User: The target is ribosomal RNA large subunit methyltransferase H from Lachnospira eligens.

Target sequence: MRITVVCVGKIKEKFYTQAVDEYSKRLSRYCKLDIVELPDEKTPDNASDVVNEQIKNKEGERILSAIKDDAYVCALAIEGKMLDSVELSEKIDRLGIDGTSNITFVIGGSLGLADAVLKRADYKLSFSKMTFPHQLMRVILLEQIYRAYRIMKNEPYHK

Starting minibinder: MSINKKNLALYQRAKALGVSAIMASGVLPFAAAKTRSLRLAREFLRETEGLRKKIEPDNMVVYDIYAKAAKERVAEMEATGGGTDDDN

In silico complex, binder last:
């Protein structure tokens, strides 16, 4: 199984980089992990809805260009389906059984995902109805994928 | 609402909703890094320290990264004249 994380924006906080590195190291035993970090657009304070939509669309074009045609695309969106850790584990396992070899998770920038990206997505996933900082969302996703593999392998971690 | 108050509210809501301790703990060093209030930075550090007993053993490495970052932020603010009582 290959897991690709396509994400917009740089991690600026050292503690988030360290957390990403820790979970990435742990995941190397379970899957082939690729993290694709894409440039974000500069978001002016008090930007109009039109400007915000243009920013999302430019970021969306970069996301779409980074997605392989045969990937199963899971977009992280607040309006997505909320799965608990067991449900996420079962979903990843079922995708593998059904012949999916590449799962691509997509994390947008601070403004979220363009409609074109959401239309490309095979699934919309939510971890919470709350908006977490986008850098933290990368860490949360990797920890949840790691938790899913521990559940899938019946290894002690999840309660 | 300032980013500092938003991040504190986010942490408190995550805790109330039963989000895992490691997931909720990741908000705290970010909130500490963003505030100009030493009082709030100390509150974020106190909340981080209070979560330790709820952290799964496997996640102690990441928790320690977060706790160290919050401690270093408070120490930085104390060393540079302590910031203001004002919070954005």
């Amino acid at each position: 199984m290959r897991i690709t994380v396509v994400c917009v924006g740089k991690i600026k906080e050292k503690f988030y980089t360290q957390a990403v590195d820790e979970y990435s190291k742990r995941l190397s035993r379970y899957c082939k992990l690729d993290i694709v970090e894409l440039p974000d657009e500069k978001t002016p304070d008090n930007a109009s809805d039109v400007v915000n939509e243009q920013i999302k669309n430019k970021e969306g074009e970069r996301i779409l260009s980074a997605i392989k045609d045969d990937a199963y695309v899971c977009a992280l969106a607040i309006e997505g389906k909320m799965l608990d850790s067991v449900e996420l584990s079962e979903k990843i396992d079922r995708l593998g059984i059904d012949g999916t070899s590449n799962i691509t998770f997509v994390i947008g920038g601070s403004l979220g995902l363009a409609d074109a990206v959401l239309k490309r997505a095979d699934y919309k996933l939510s971890f919470s109805k709350m908006t977490f900082p986008h850098q933290l969302m990368r860490v949360i996703l990797l920890e949840q994928i790691y938790r899913a593999y521990r559940i899938m392998k019946n290894e002690p971690y999840h309660k | 609402m300032s980013i500092n108050k938003k991040n504190l509210a986010l942490y408190q809501r995550a805790k109330a909703l039963g989000v895992s301790a490691i997931m909720a703990s990741g908000v705290l060093p970010f909130a500490a890094a963003k505030t100009r209030s030493l009082r709030l930075a100390r509150e974020f550090l106190r909340e981080t320290e209070g979560l330790r007993k709820k952290i799964e053993p496997d996640n102690m490495v990441v928790y320690d990264i977060y706790a160290k970052a919050a401690k270093e932020r408070v120490a930085e603010m104390e060393a540079t004249g302590g910031g203001t009582d004002d919070d954005n």

Reply: All structures and binding changes here are computed predictions, not observations.

User: K34N with A69I in the binder: keep or toss?

Reply: Toss; predicted binding worsens. In helix 2, K34 forms a salt bridge with target E13, which the shorter, uncharged asparagine hardly reaches. In helix 4, I69 meets target F15 as alanine does. The lost charge pair may matter, though neither mutation is tested alone.

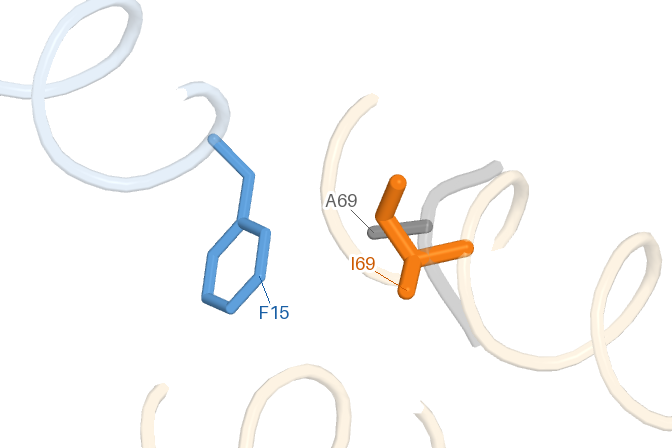
A69I beside target F15, with the old side chain gray, the new one orange and target residues blue. Throughout, dashed lines are the polar contacts of just the one model drawn; a bond that most other predictions lack is treated as absent in the text.

User: What's the verdict on L10I with F30M?

Reply: Neutral: predicted binding is about the same, so the parent sequence stays. In helix 1, L10 touches target M130, F132 and P133, while isoleucine keeps only M130. In helix 2, methionine retains F30's contacts with target F15 and Y16 but trades P133 for E13. Both positions appear to tolerate another hydrophobic shape.

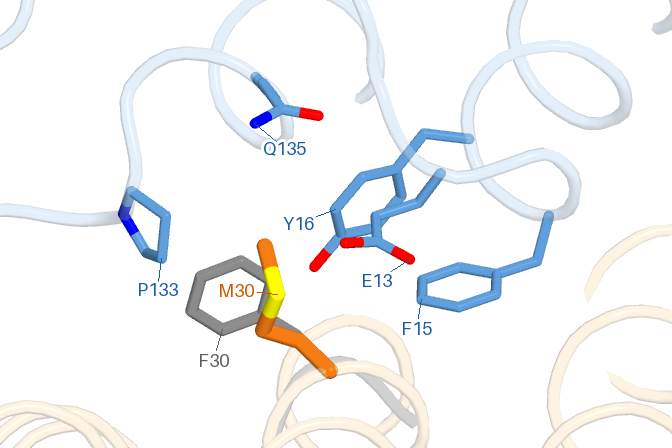
F30M with target E13, F15, Y16 and P133.

User: Is the design with E56D and Y66L predicted to bind more tightly than the parent sequence?

Reply: No; predicted binding is far weaker. Loop residue 56 keeps its salt bridge to target R147. In helix 4, Y66 lies against target F15, Y16 and A19, whereas leucine reaches only F15. Losing the broad aromatic ring is the likelier cause.

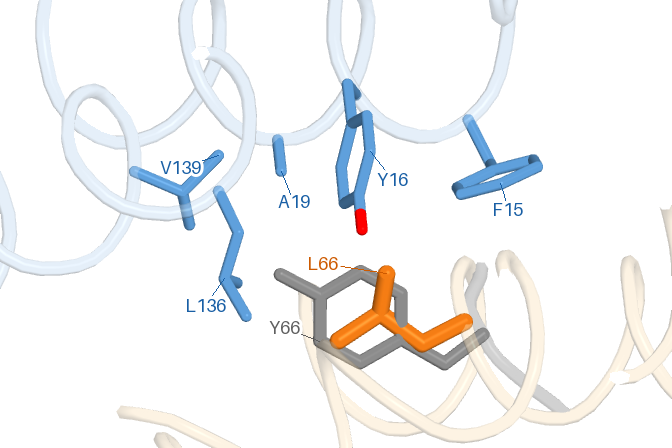
Y66L with target F15, Y16 and A19.

User: Do I65V and Y66R make a better or a worse binder?

Reply: A much worse one, by prediction. In the parent sequence, these helix 4 neighbours together cover target F15, Y16, Q18 and A19. The design has no reliable docked position, so its contacts are unknown. Shrinking one side chain and putting a charge on the other plausibly disrupts a largely hydrophobic patch.

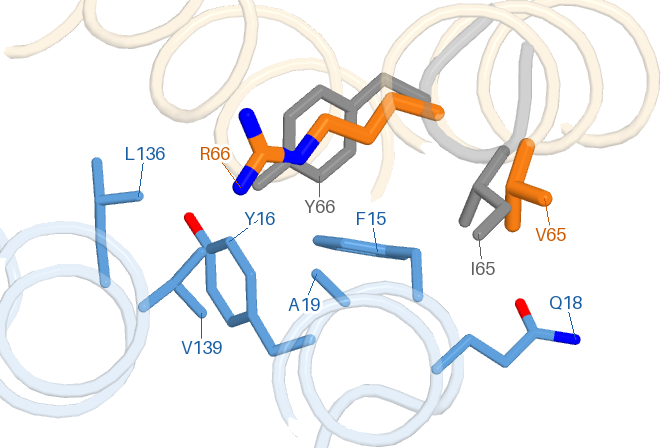
Y66R and I65V laid onto the parent sequence's pose, near target F15, Y16, Q18 and A19.

User: True or false: P29M with I65N changes predicted binding very little.

Reply: False; predicted binding deteriorates sharply. In helix 2, methionine touches target F15 as proline does. Polar N65 keeps target Q18 but loses F15. Binder F30 also leaves F15, and binder G26 loses its backbone hydrogen bond to target Y16, suggesting a wider disturbance that either mutation could cause.

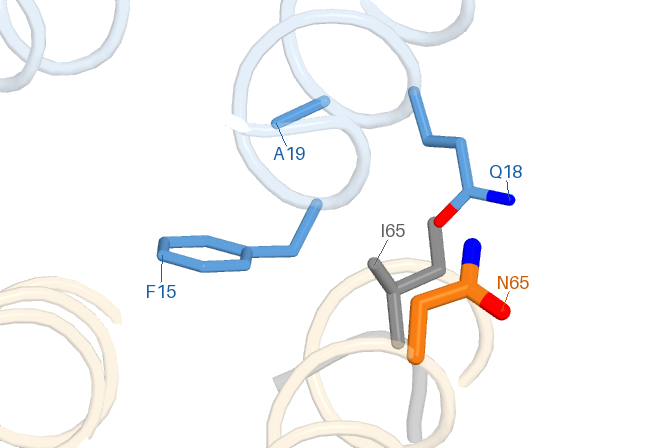
I65N with target F15, Q18 and A19.

User: A14V with M23I: keep or toss?

Reply: Either; predicted binding barely moves, and the parent sequence stays. In helix 1, A14 only grazes target M130, while valine reaches F132. In helix 2, residue 23 keeps target I140 and swaps Q144 for F132. Binder L10 meanwhile loses M130 and F132, so the hydrophobic packing seems merely redistributed.

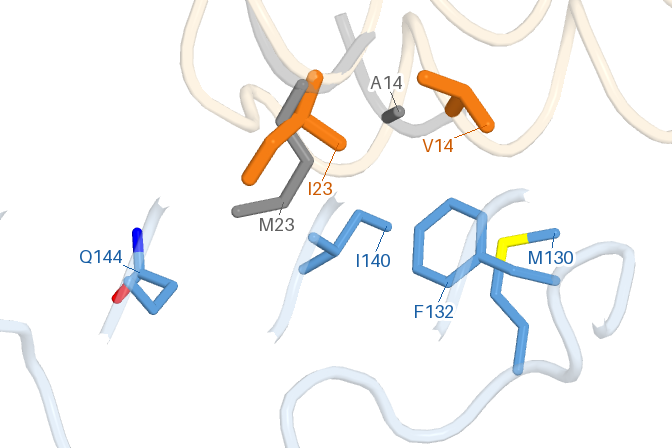
M23I and A14V with target M130, F132, I140 and Q144.

User: What's the verdict on L10I with E56D?

Reply: Neutral, with similar predicted binding, and neither is carried forward. I10 again keeps only target M130, and D56 still pairs with target R147. Since the shorter acid is tolerated here, Y66L looks more responsible for the earlier drop.

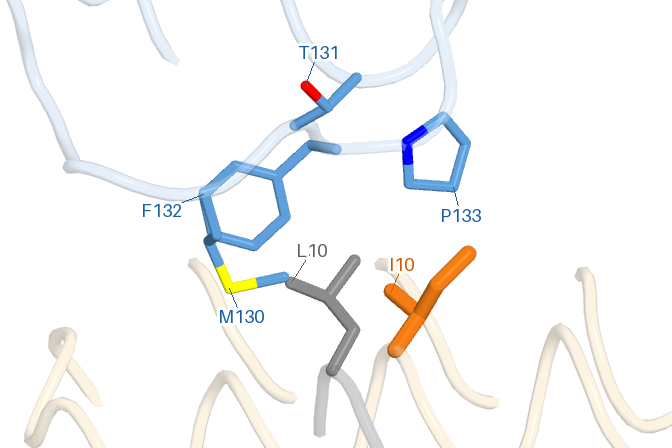
L10I with target M130, F132 and P133.

User: Should A14Y with I65Y bind more tightly than the parent sequence?

Reply: No, predicted binding is essentially unchanged, so the parent sequence stands. Y14 reaches past alanine to target S128 and F132, while binder L10 loses F132 and L17 loses M130. Y65 keeps target Q18 but gives up F15. Losing that contact is therefore not always costly, although Y14 may compensate.

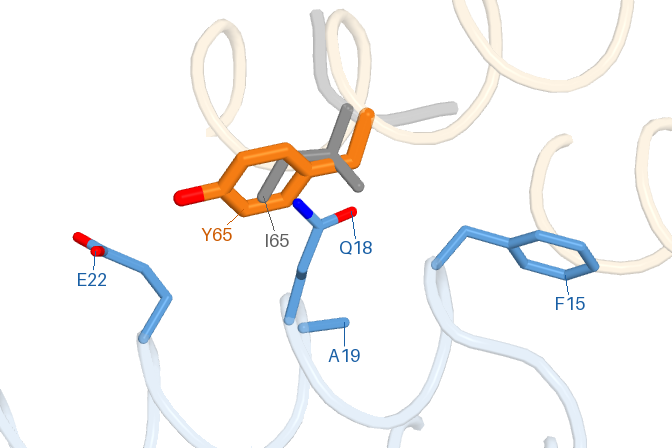
I65Y with target F15, Q18, A19 and E22.

User: Better or worse with L10M and G26M?

Reply: Far worse, according to the prediction. M10 retains only target P133. In helix 2, M26 keeps glycine's backbone hydrogen bond to target Y16 and adds contacts with Y23, L136, V139, I140 and E143, while binder V27 loses target F132. More contact need not mean a better fit: methionine may crowd a spot where glycine lets the helix sit close.

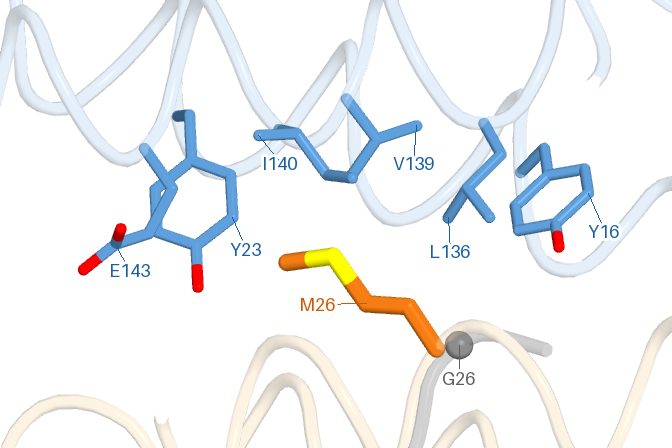
G26M with target Y16, Y23, L136, V139, I140 and E143.

User: True or false: V27D with D58I leaves predicted binding much as it is.

Reply: False; predicted binding falls steeply. V27, in helix 2, rests on target F132. D58, in helix 4, forms a salt bridge with target R150, touches Y157 and makes a backbone hydrogen bond with R26. The design cannot be placed with confidence, but putting charge against an aromatic ring and removing an arginine's partner could both hurt.

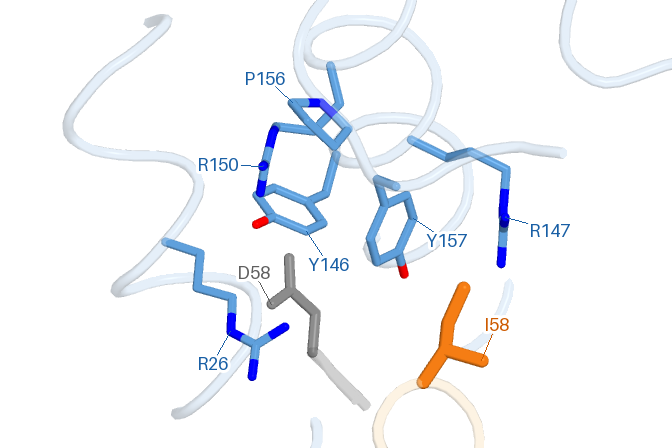
D58I laid onto the parent sequence's pose, near target R26, R150 and Y157.

User: F30M with V62P: keep or toss?

Reply: Toss; predicted binding worsens. M30 again trades target P133 for E13, and P62 keeps valine's contacts with target E22 and Y23. F30M is tolerated alongside L10I, so suspicion falls on proline, which lacks a backbone NH and may distort helix 4. Nearby, binder N59 stops packing against target Y157.

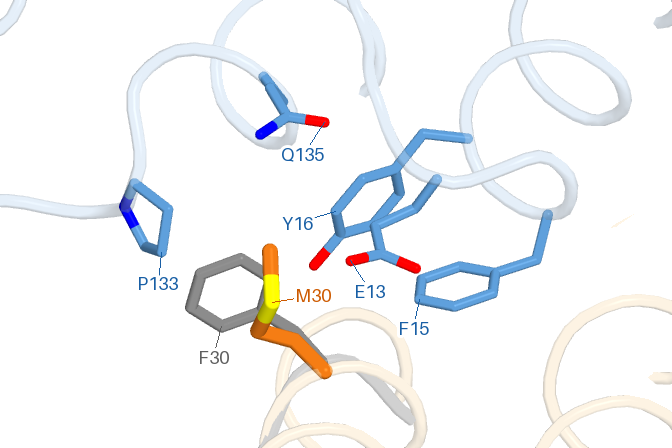
F30M with target E13, F15, Y16 and P133.

User: What's the verdict on N59D with Y66F?

Reply: Unfavourable, with weaker predicted binding. In helix 4, N59 hydrogen-bonds to target Y23 and Y157. Aspartate keeps Y23 and gains a salt bridge to target R147, but loses Y157 and sits near negatively charged E143. F66 preserves tyrosine's packing. Charge repulsion is a plausible cause, though the missing hydroxyl could contribute.

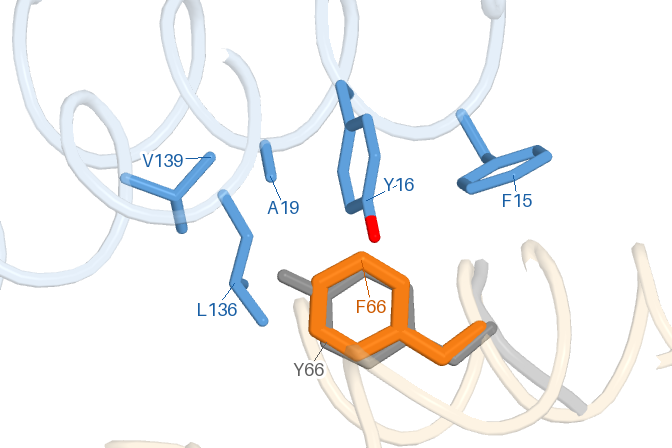
Y66F with target F15, Y16 and A19.

User: Is tighter binding expected from L10F with A33K?

Reply: No, predicted binding stays about level, and the parent sequence is retained. F10 keeps target M130 and F132, exchanging P133 for T131. In helix 2, A33 scarcely meets target E13, whereas lysine forms a salt bridge with it and touches F15. Binder K34 already pairs with E13 in the parent sequence, so another lysine may add little.

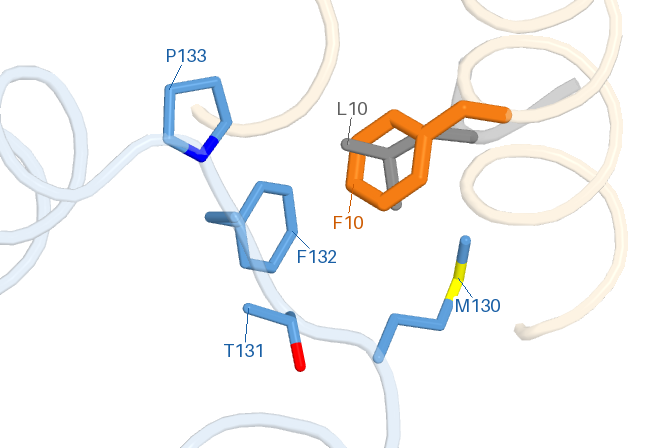
L10F with target M130, T131, F132 and P133.

User: Do F30A and E56Q give a better or a worse binder?

Reply: A worse one, as modelled. A30 still touches target F15 and Y16 but loses P133. Q56 replaces the salt bridge to target R147 with a hydrogen bond to the backbone of Y157. Binder K34 also loses its bridge to target E13. Reduced bulk and lost charge pairs could each contribute.

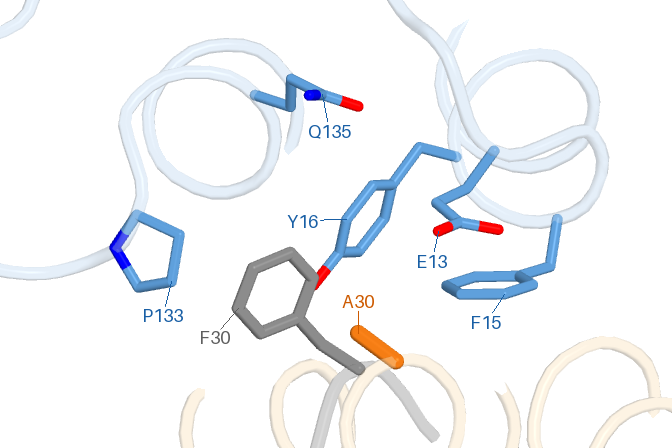
F30A with target E13, F15, Y16 and P133.

User: True or false: P29V with V61T makes little difference to predicted binding.

Reply: False; predicted binding improves, and this design becomes the parent sequence. V29 touches target F15 as proline does, and T61, in helix 4, stays against target E22. Binder A33 gains F15, while F30 shifts from F15 to target E13. Replacing proline may relax helix 2, and a hydroxyl may suit the polar surroundings of E22, but the contacts don't settle which matters.

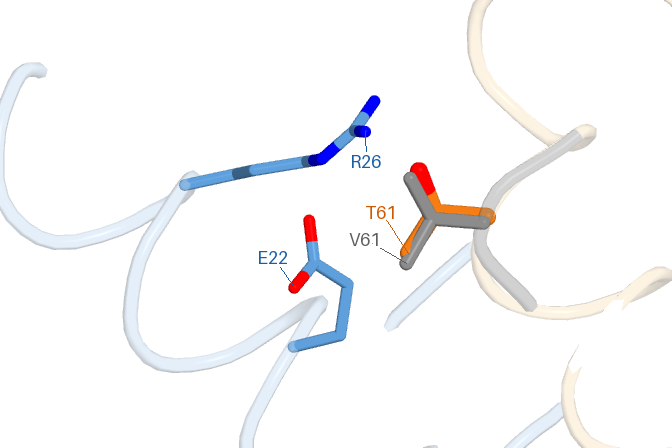
V61T with target E22 and R26.

User: F30Y with A33Y: keep or toss?

Reply: Either; predicted binding is comparable, so the parent sequence keeps only P29V and V61T. Y30 retains target Y16 and P133 but loses E13, and Y33 touches target F15 as alanine does. The added bulk appears to fit without finding new partners.

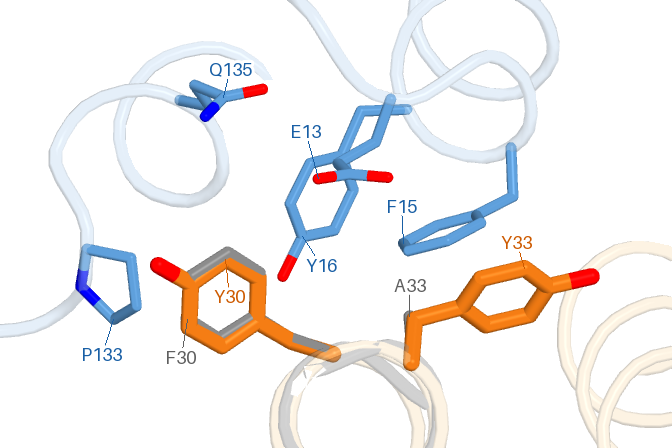
F30Y and A33Y with target E13, F15, Y16 and P133.

User: What's the verdict on E43Y with P57E?

Reply: Favourable: predicted binding improves, and both join the parent sequence. Residue 43, in helix 3, has no lasting target contact before or after. P57, at the start of helix 4, has none either, but glutamate packs against target H158 and forms a backbone-to-backbone hydrogen bond with it. Replacing proline frees a backbone NH, which may explain the gain, though E43Y could help indirectly.

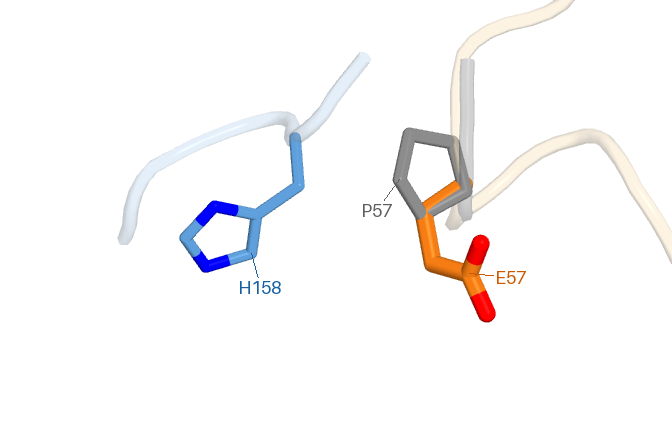
P57E beside target H158.

User: Is R13W with I65H expected to bind more tightly than the parent sequence?

Reply: No; predicted binding is much weaker. In helix 1, R13 touches target M130. Tryptophan adds S128 and F132, but binder A14 and L17 both lose M130. H65 keeps target Q18 and loses F15, as the tolerated tyrosine does, so that loss alone is an incomplete explanation. Histidine's polarity or crowding by tryptophan may be responsible.

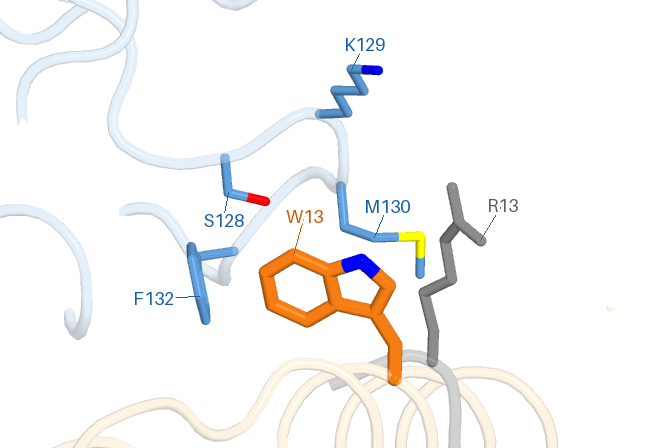
R13W with target S128, K129, M130 and F132.

User: Which design is best overall, and what does this target want?

Reply: The best predicted binder carries P29V, E43Y, P57E and V61T: MSINKKNLALYQRAKALGVSAIMASGVLVFAAAKTRSLRLARYFLRETEGLRKKIEEDNMTVYDIYAKAAKERVAEMEATGGGTDDDN

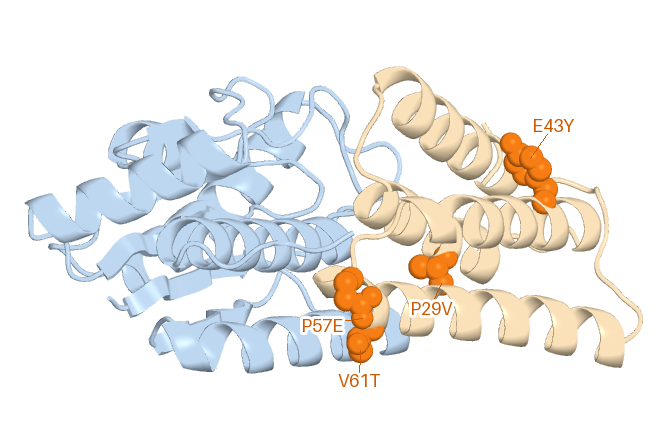
The final complex, with the target pale blue, the binder pale orange and side chains that differ from the start as orange spheres.

The predictions favor hydrophobic cover over target F15, Y16 and A19, with tyrosine at binder 66, isoleucine or perhaps tyrosine at 65, and a sizeable side chain at 30. Against target M130, F132 and I140, they favor keeping binder V27 and accept varied hydrophobic residues at 10, 14 and 23. Binder 26 appears best left as glycine.

Among polar contacts, they favor binder K34 for target E13, an acid at 56 for R147, D58 for R150, and neutral N59 for Y23, E143 and Y157. They also favor V29 together with T61, and, alongside Y43, E57 with its backbone bonded to target H158.

They disfavor designs with proline at binder 62, bulk at 26, tryptophan at 13, an acid at 27 or 59, asparagine or histidine at 65, or a non-aromatic residue at 66. Because the mutations come in pairs, each single-position preference remains an inference.